A nanobody against a YkuS family protein

The surface this nanobody covers on the YkuS family protein of Desulfotomaculum copahuensis combines nonpolar strand residues, loops bearing charged side chains, and the edge of a helix. Every structure and every effect on binding described here is a computed estimate, and none has been measured.

Target sequence: MTMKKIAVEDGLAAVRDLLLENGYQVTGPAGAGTADAIVVTGLDNNMMNRQDIASRAVVIEASGKTPREVLSRIQEIS

Starting nanobody: DVQLQASGGGSVQAGGSLRLSCVASQNLDNFFQLGWYRQVPGSQRERVALIVGGVTLYAGSVEGRFTISRDNAKNSIYLQMNNLKPEDSAVYYCRAKSSPSYWGQGTQVTVSS

Structure prediction before any mutation:
């Protein structure tokens, strides 16, 4: 199932622009609850221990990644 | 400006439960991340539980014991803490993250053996 709505945290303009160029719909925080992926900063590895079964969104940590790396991760989960 | 008011802390014996509450002055949908953090004196504030766009995430040390939740109608974030341990003793802070981040004033949790 190819869903193309991505929520992107404020301050990640290069990621947002690259996703738009590649045909994704990009949304702010109000749309994050229905997004296919959510791109944020400030997580660490220990915070990925439990999935909420009511949500299908994939959370992607953008820190330490180029915009192209973030795009590649999103394309892998499509 | 966003204001967050944390409450629900207290003293409890090991094995007990507490429920923390945090009331925001704005709609919770304005924020990319909502969460609870904790800090003991002399340490950095650590992440405990987060809500990121409907996904809940937990520190390994609280997995299975703590549950974060939200009530949009009340602009409130909760932390249900079960099976509390002395190492859970800390000041607990709620956070609503956008640009910028907003923090609650903290609520003390003390767990006695």
């Amino acid at each position: 199932m190819t869903m193309k709505k991505i929520a992107v945290e404020d301050g990640l303009a290069a990621v947002r622009d690259l996703l738009l160029e590649n045909g994704y719909q990009v949304t702010g925080p109000a749309g994050a609850g229905t997004a296919d992926a959510i791109v944020v900063t400030g997580l660490d590895n220990n915070m990925m221990n439990r999935q909420d079964i009511a949500s299908r969104a994939v959370v992607i940590e953008a820190s330490g990644k180029t915009p192209r790396e973030v795009l590649s991760r999103i394309q892998e989960i499509s | 400006d966003v204001q967050l008011q944390a409450s629900g802390g207290g003293s409890v014996q090991a094995g007990g439960s507490l429920r923390l509450s945090c009331v925001a002055s704005q709609n919770l949908d304005n924020f990319f991340q909502l969460g609870w953090y904790r800090q003991v004196p002399g340490s950095q504030r650590e992440r405990v539980a987060l809500i990121v766009g409907g996904v809940t995430l937990y520190a390994g040390s609280v997995e299975g014991r703590f549950t974060i939740s939200r009530d949009n109608a009340k602009n409130s974030i909760y932390l249900q803490m079960n099976n509390l341990k002395p190492e859970d003793s800390a000041v607990y802070y709620c956070r609503a993250k956008s640009s910028p981040s907003y923090w609650g004033q903290g609520t003390q949790v003390t767990v006695s053996s």

Residues are numbered sequentially along each chain, without an antibody numbering scheme. Each candidate carries substitutions in the binder and is compared with the parent sequence, meaning the best design up to that point.

1. What happens on changing phenylalanine 32 to valine, tyrosine 58 to glutamate and lysine 97 to tyrosine? In CDR1, Phe32 rests on target residues 7–9, Gly28 and Pro29. In CDR2, Tyr58 hydrogen-bonds to the target's Arg50, and in CDR3, Lys97 forms a salt bridge with its Glu9 and hydrogen-bonds to its Thr41. Prediction: The candidate is expected to bind far more weakly and is dropped. No reliable complex emerges. Losing nonpolar bulk or the charge pair could be responsible, but the effects cannot be separated.

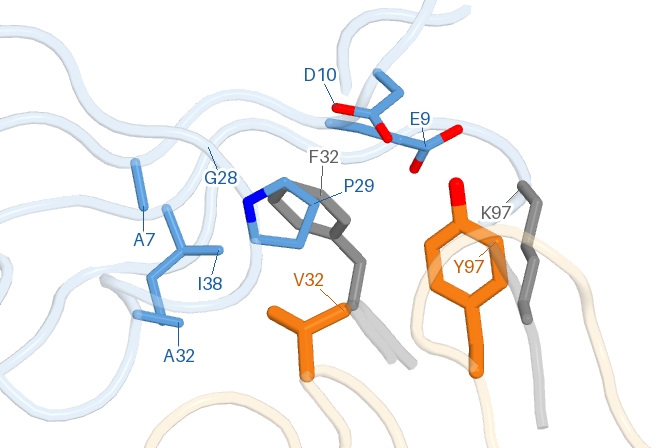
Phenylalanine 32 to valine and lysine 97 to tyrosine near target Ala7, Glu9 and Pro29, with old side chains gray, new ones orange and target residues blue. Here and below, any dashes link polar atoms that lie close in one sampled model; the text goes by what most predictions agree on, which may be fewer bonds.

2. What does glycine 53 to asparagine do? This CDR2 glycine only grazes the target's Ala32, Gly33 and Ile38. Prediction: It is predicted to be severely deleterious, and the parent stands. The binder's placement becomes uncertain. Perhaps there is no room for a side chain, or the loop needs a backbone shape that glycine adopts easily.

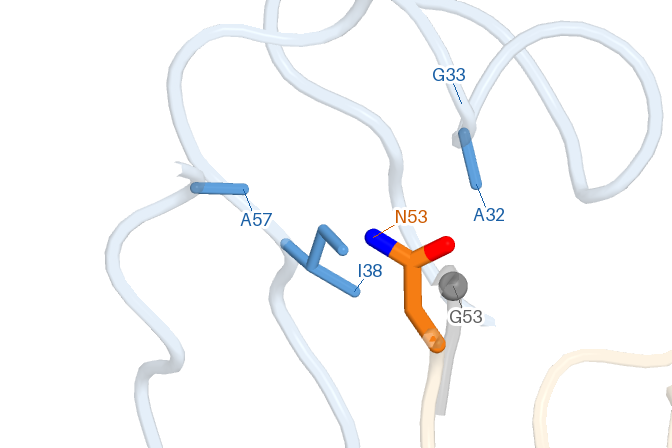
Glycine 53 to asparagine, with target Ala32, Gly33 and Ile38.

3. How does CDR2 respond to glycine 54 to leucine, threonine 56 to lysine and tyrosine 58 to threonine? Gly54 lightly brushes the target's Asp52 and Ser55, Thr56 skims its Arg50 and Asp52, and Tyr58 lies against Arg50 with a hydrogen bond. Prediction: Together they are expected to enhance affinity, and all are carried forward. Leu54 meets target Gly33, Lys56 contacts target Asp52, and the backbones of Lys56 and Thr58 hydrogen-bond to those of target Gln51 and Asn49, respectively. This backbone pairing may explain the gain, though no single substitution can be credited.

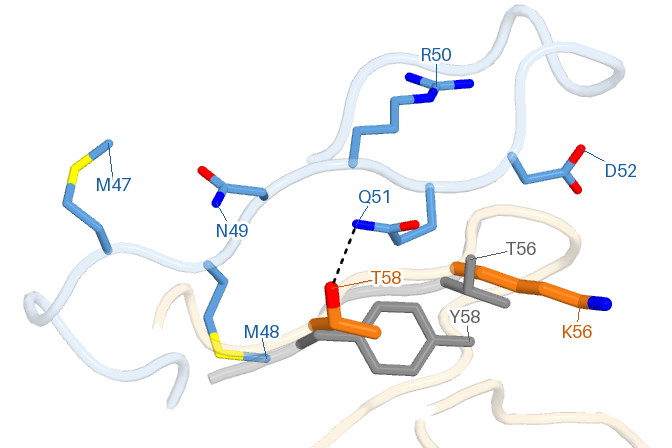
Tyrosine 58 to threonine and threonine 56 to lysine, beside target residues Met47 through Asp52.

4. What follows from glutamine 33 to isoleucine, valine 52 to isoleucine and leucine 54 to alanine? Gln33 touches the target's Val40 and hydrogen-bonds to its Thr41 backbone. Val52 contacts target Ile38 and Val59, and Leu54 meets target Gly33. Prediction: The combination is predicted to be neutral and is not kept. Ile52 additionally reaches target Leu43, while Ile33 cannot make the hydrogen bond and Ala54 retains only faint contact. Gains and losses may cancel.

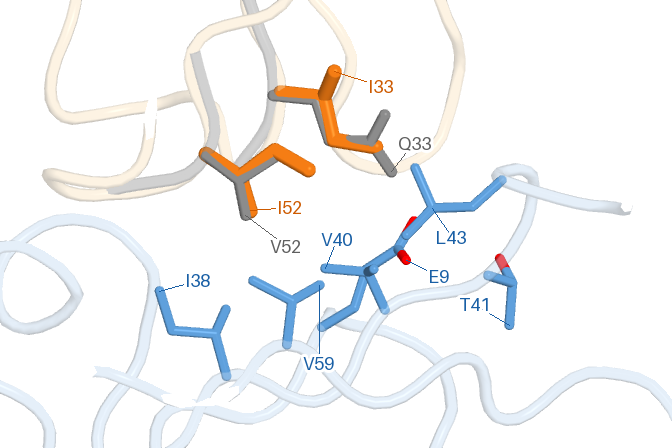
Valine 52 to isoleucine and glutamine 33 to isoleucine, with target Ile38, Val40, Thr41, Leu43 and Val59.

5. What is the effect of threonine 58 to glutamine? Thr58 pairs its backbone with that of target Asn49 and leans on target Gln51. Prediction: Affinity is expected to stay about the same, so threonine remains. Gln58 keeps both interactions and adds a hydrogen bond to Gln51, while binder Glu63 loses contact with Asn49. The new bond may be worth little if it merely replaces one to water.

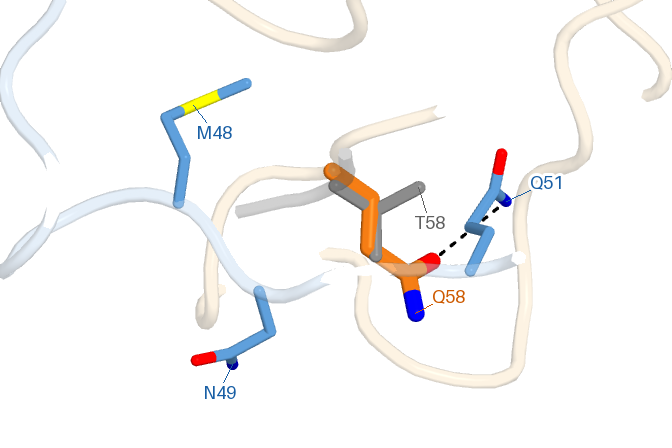
Threonine 58 to glutamine, with target Met48, Asn49 and Gln51.

6. How does phenylalanine 31 to glutamine fare? This CDR1 ring makes only glancing contact with the target's Pro29. Prediction: The candidate is predicted to bind more weakly and is set aside. Gln31 is just as peripheral, so its own contacts do not explain the result. Binder Asp29 loses its backbone hydrogen bond to target Ala30, and other contacts shift, hinting that the ring supports the shape of CDR1.

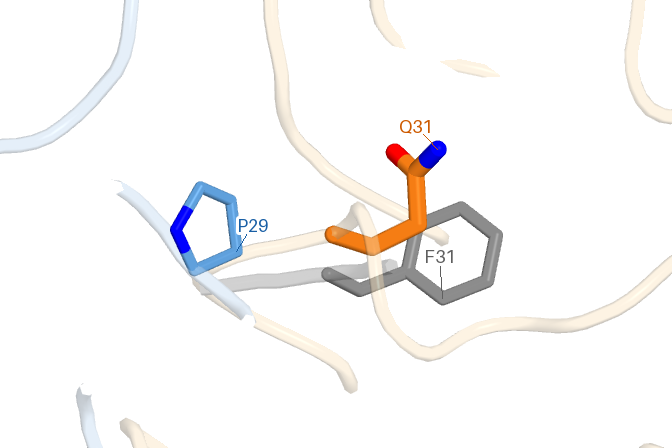
Phenylalanine 31 to glutamine, with target Pro29.

7. What about phenylalanine 32 to aspartate? The ring currently covers the target's Ala7, Val8, Glu9, Gly28, Pro29 and Val40. Prediction: A large reduction in affinity is expected, and phenylalanine stays. No dependable binding arrangement is found. Aspartate would probably leave this largely nonpolar patch unfilled while placing a negative charge near Glu9.

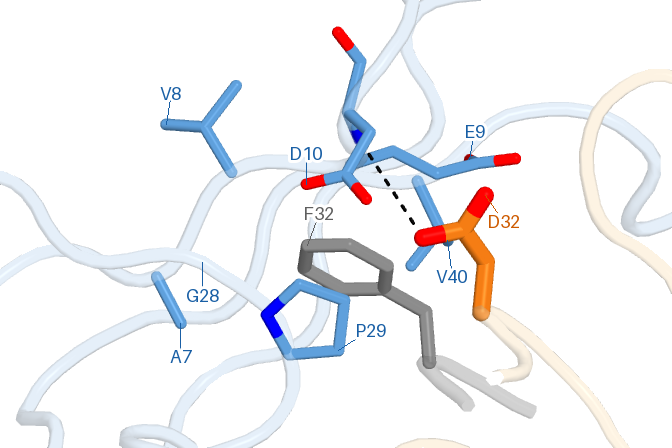
Phenylalanine 32 to aspartate, with target Ala7, Val8, Glu9, Pro29 and Val40.

8. What comes of valine 55 to tryptophan? In CDR2, Val55 sits against the target's Arg50, Ala57 and Val59. Prediction: This is predicted to weaken binding greatly, leaving the parent unchanged. The complex can no longer be modelled with confidence. The large indole ring plausibly overfills a space that suits valine.

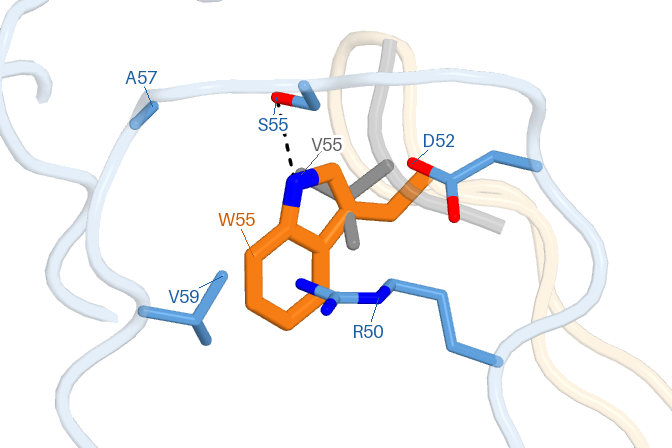
Valine 55 to tryptophan, with target Arg50, Ala57 and Val59.

9. How does leucine 57 to alanine affect the interface? This CDR2 leucine lies against the target's Met48 and Arg50. Prediction: The substitution is predicted to be deleterious and is discarded. Ala57 makes only marginal contacts, and binder Leu50 and Val52 lose touch with target Met48 and Val59, respectively. A methyl group seems too small to hold this nonpolar cluster together.

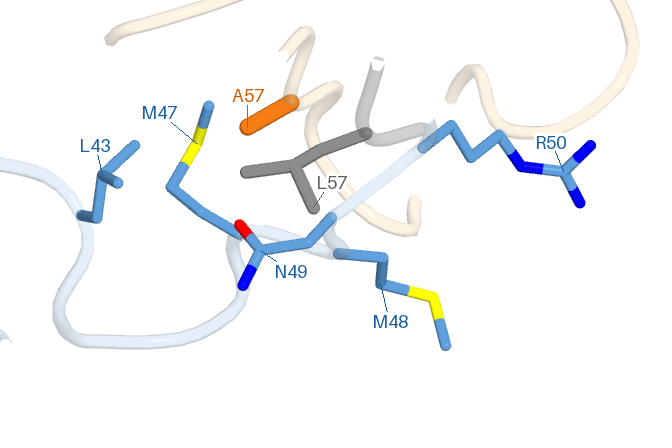
Leucine 57 to alanine, with target Leu43, Met48 and Arg50.

10. And leucine 57 to phenylalanine? The starting point is again a leucine in contact with target Met48 and Arg50. Prediction: Little change in affinity is expected, and leucine is retained. Phe57 contacts the target's Leu43, Met48, Asn49 and Val59, but no longer Arg50. The site apparently accepts either large nonpolar side chain, with no clear reward for extra bulk.

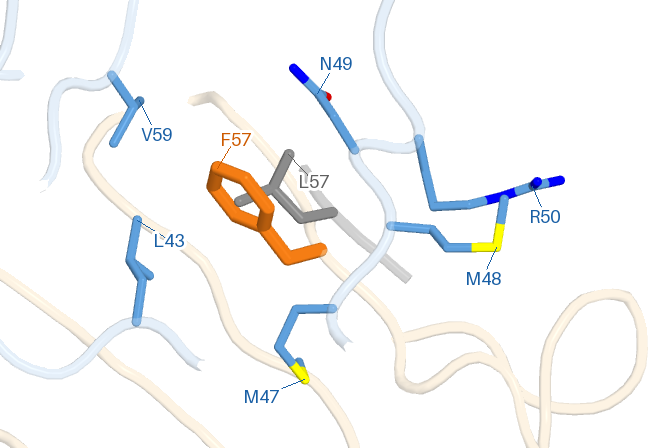
Leucine 57 to phenylalanine, with target Leu43, Met48, Asn49 and Val59.

11. What does valine 55 to phenylalanine bring? The valine occupies a spot lined by target Arg50, Ala57 and Val59. Prediction: Binding is predicted to weaken, so valine stays. Phe55 keeps those neighbors and adds the target's Ile38 and Ser55, but binder Val52 loses Ile38 and binder Asp29 loses its bond to target Ala30. The ring may make room for itself by displacing the rest of the binder.

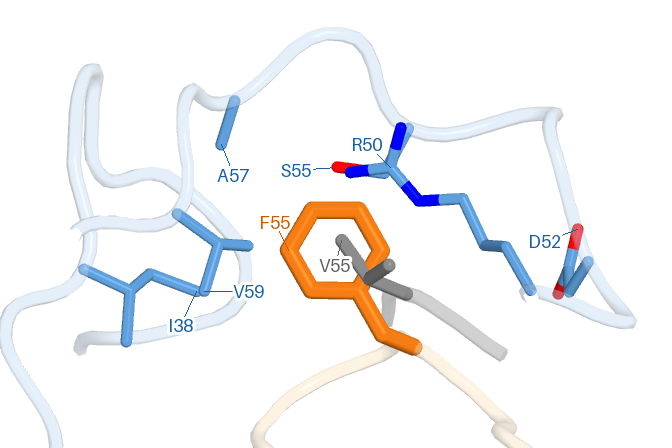
Valine 55 to phenylalanine, with target Ile38, Arg50, Ser55, Ala57 and Val59.

12. What results from phenylalanine 32 to methionine? Phe32 spans the patch formed by target residues 7–9, Gly28, Pro29 and Val40. Prediction: The candidate is predicted to bind more tightly and becomes the parent sequence. Met32 covers nearly the same patch, exchanging Val40 for target Ile38. Its flexible, nonpolar chain may follow the surface better than a rigid ring does.

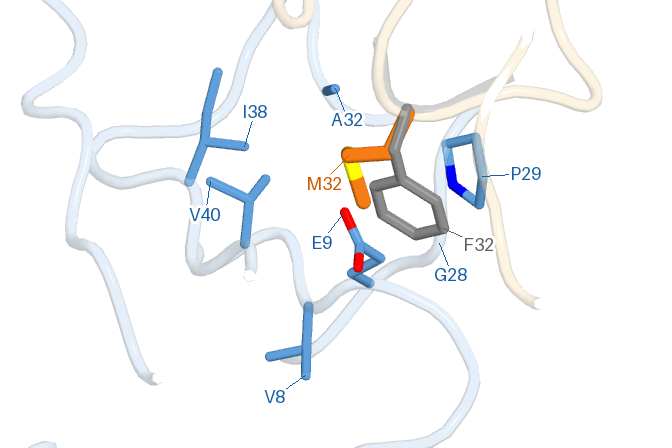
Phenylalanine 32 to methionine, with target Val8, Glu9, Pro29, Ile38 and Val40.

13. How do leucine 50 to phenylalanine, valine 52 to alanine and leucine 57 to aspartate act together? In CDR2, Leu50 touches target Met48, Val52 touches target Ile38 and Val59, and Leu57 touches target Met48 and Arg50. Prediction: They are expected to reduce affinity sharply, and none is kept. Phe50 shifts to target Leu43, Ala52 retains only Ile38, and Asp57 hydrogen-bonds to the target backbone at Asn49 and Arg50. Binder Arg47 also loses its salt bridge with target Asp44. The new bonds probably cannot offset a disrupted nonpolar cluster, though the blame cannot be assigned to one substitution.

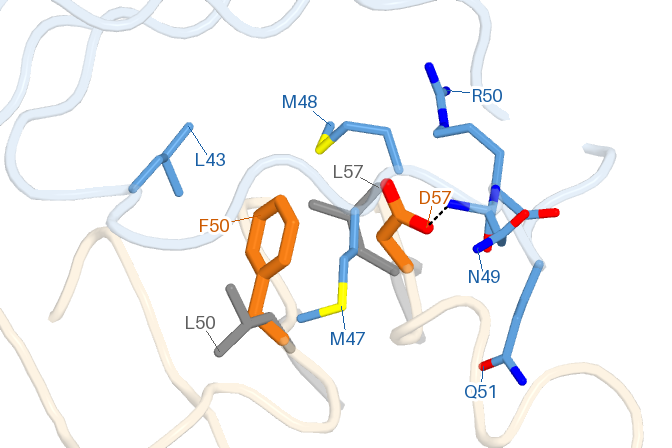
Leucine 57 to aspartate and leucine 50 to phenylalanine, with target Leu43, Met48, Asn49 and Arg50.

14. What does valine 52 to isoleucine do alone? Val52 rests against the target's Ile38 and Val59. Prediction: It is predicted to be beneficial and is adopted. Ile52 keeps Ile38 and trades Val59 for target Leu43, probably filling the nonpolar space more fully. In candidate 4, the accompanying substitutions may have masked this benefit, although that parent also lacked Met32.

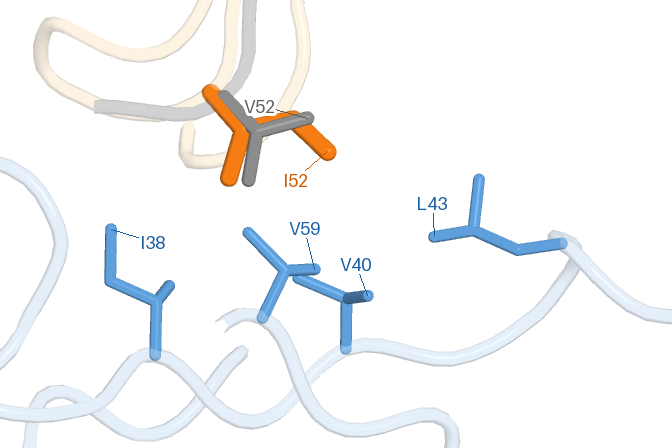
Valine 52 to isoleucine, with target Ile38, Val40, Leu43 and Val59.

15. How does valine 55 to serine turn out? In the current parent, Val55 contacts target Arg50 and Val59. Prediction: The candidate is expected to bind more weakly and is not pursued. The new serine hydrogen-bonds to the target's Ser55 but gives up valine's contacts. Taken with the aromatic substitutions, this suggests that the site prefers a compact, nonpolar side chain.

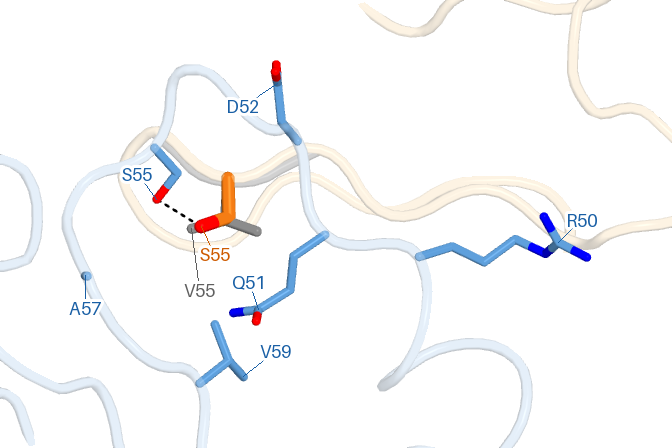
Valine 55 to serine, with target Arg50, Ser55 and Val59.

16. What happens with threonine 58 to arginine? Thr58 still bonds through its backbone to target Asn49 and touches target Gln51. Prediction: The substitution is predicted to strengthen binding and is carried forward. Arg58 preserves both interactions, while in the binder's framework Thr67 now contacts Gln51 and the Ile68 backbone hydrogen-bonds to it. Arginine makes no salt bridge with the target, so the benefit may come indirectly from this closer framework fit.

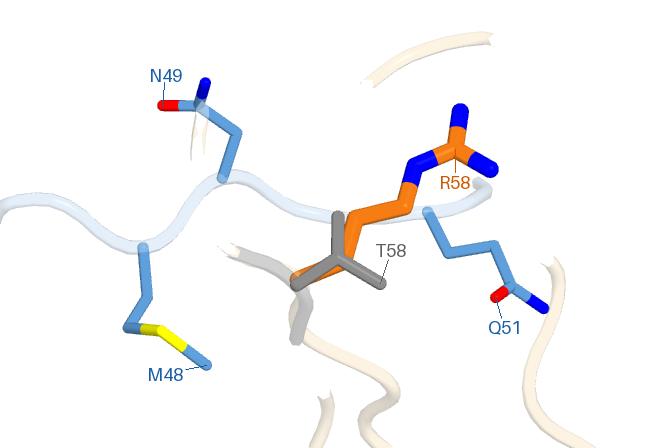
Threonine 58 to arginine, with target Met48, Asn49 and Gln51.

Candidate 16 is the best design overall, with a confidently modelled interface, and is predicted to bind far more tightly than the starting nanobody. It differs from the start at Met32, Ile52, Leu54, Lys56 and Arg58.

Final nanobody: DVQLQASGGGSVQAGGSLRLSCVASQNLDNFMQLGWYRQVPGSQRERVALIIGLVKLRAGSVEGRFTISRDNAKNSIYLQMNNLKPEDSAVYYCRAKSSPSYWGQGTQVTVSS

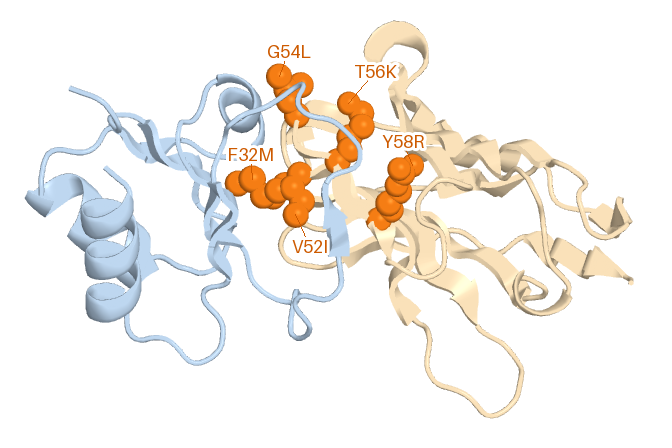
The whole final complex, with the target pale blue, the binder pale orange and the side chains that differ from the start as orange spheres.

Against this target, the predictions favor nonpolar side chains of well-matched size. Binder position 32 does best with methionine over the target's Ala7, Val8, Pro29 and Ile38. Position 52 favors isoleucine against target Ile38 and Leu43, position 55 favors valine against target Arg50 and Val59, and position 57 takes leucine or phenylalanine beside target Met48.

Around these, the favored design pairs the backbone of binder positions 56 and 58 with target Gln51 and Asn49, and arginine is the best side chain tried at 58. It also retains binder Gln33 and Lys97 as polar partners for target Glu9 and Thr41, though neither was changed alone.

The predictions argue for keeping binder Phe31 and Gly53 despite their slight contact, and against aspartate at 32, aromatic rings or serine at 55, and alanine at 57. They give little support to adding a hydrogen bond at the cost of nonpolar fit.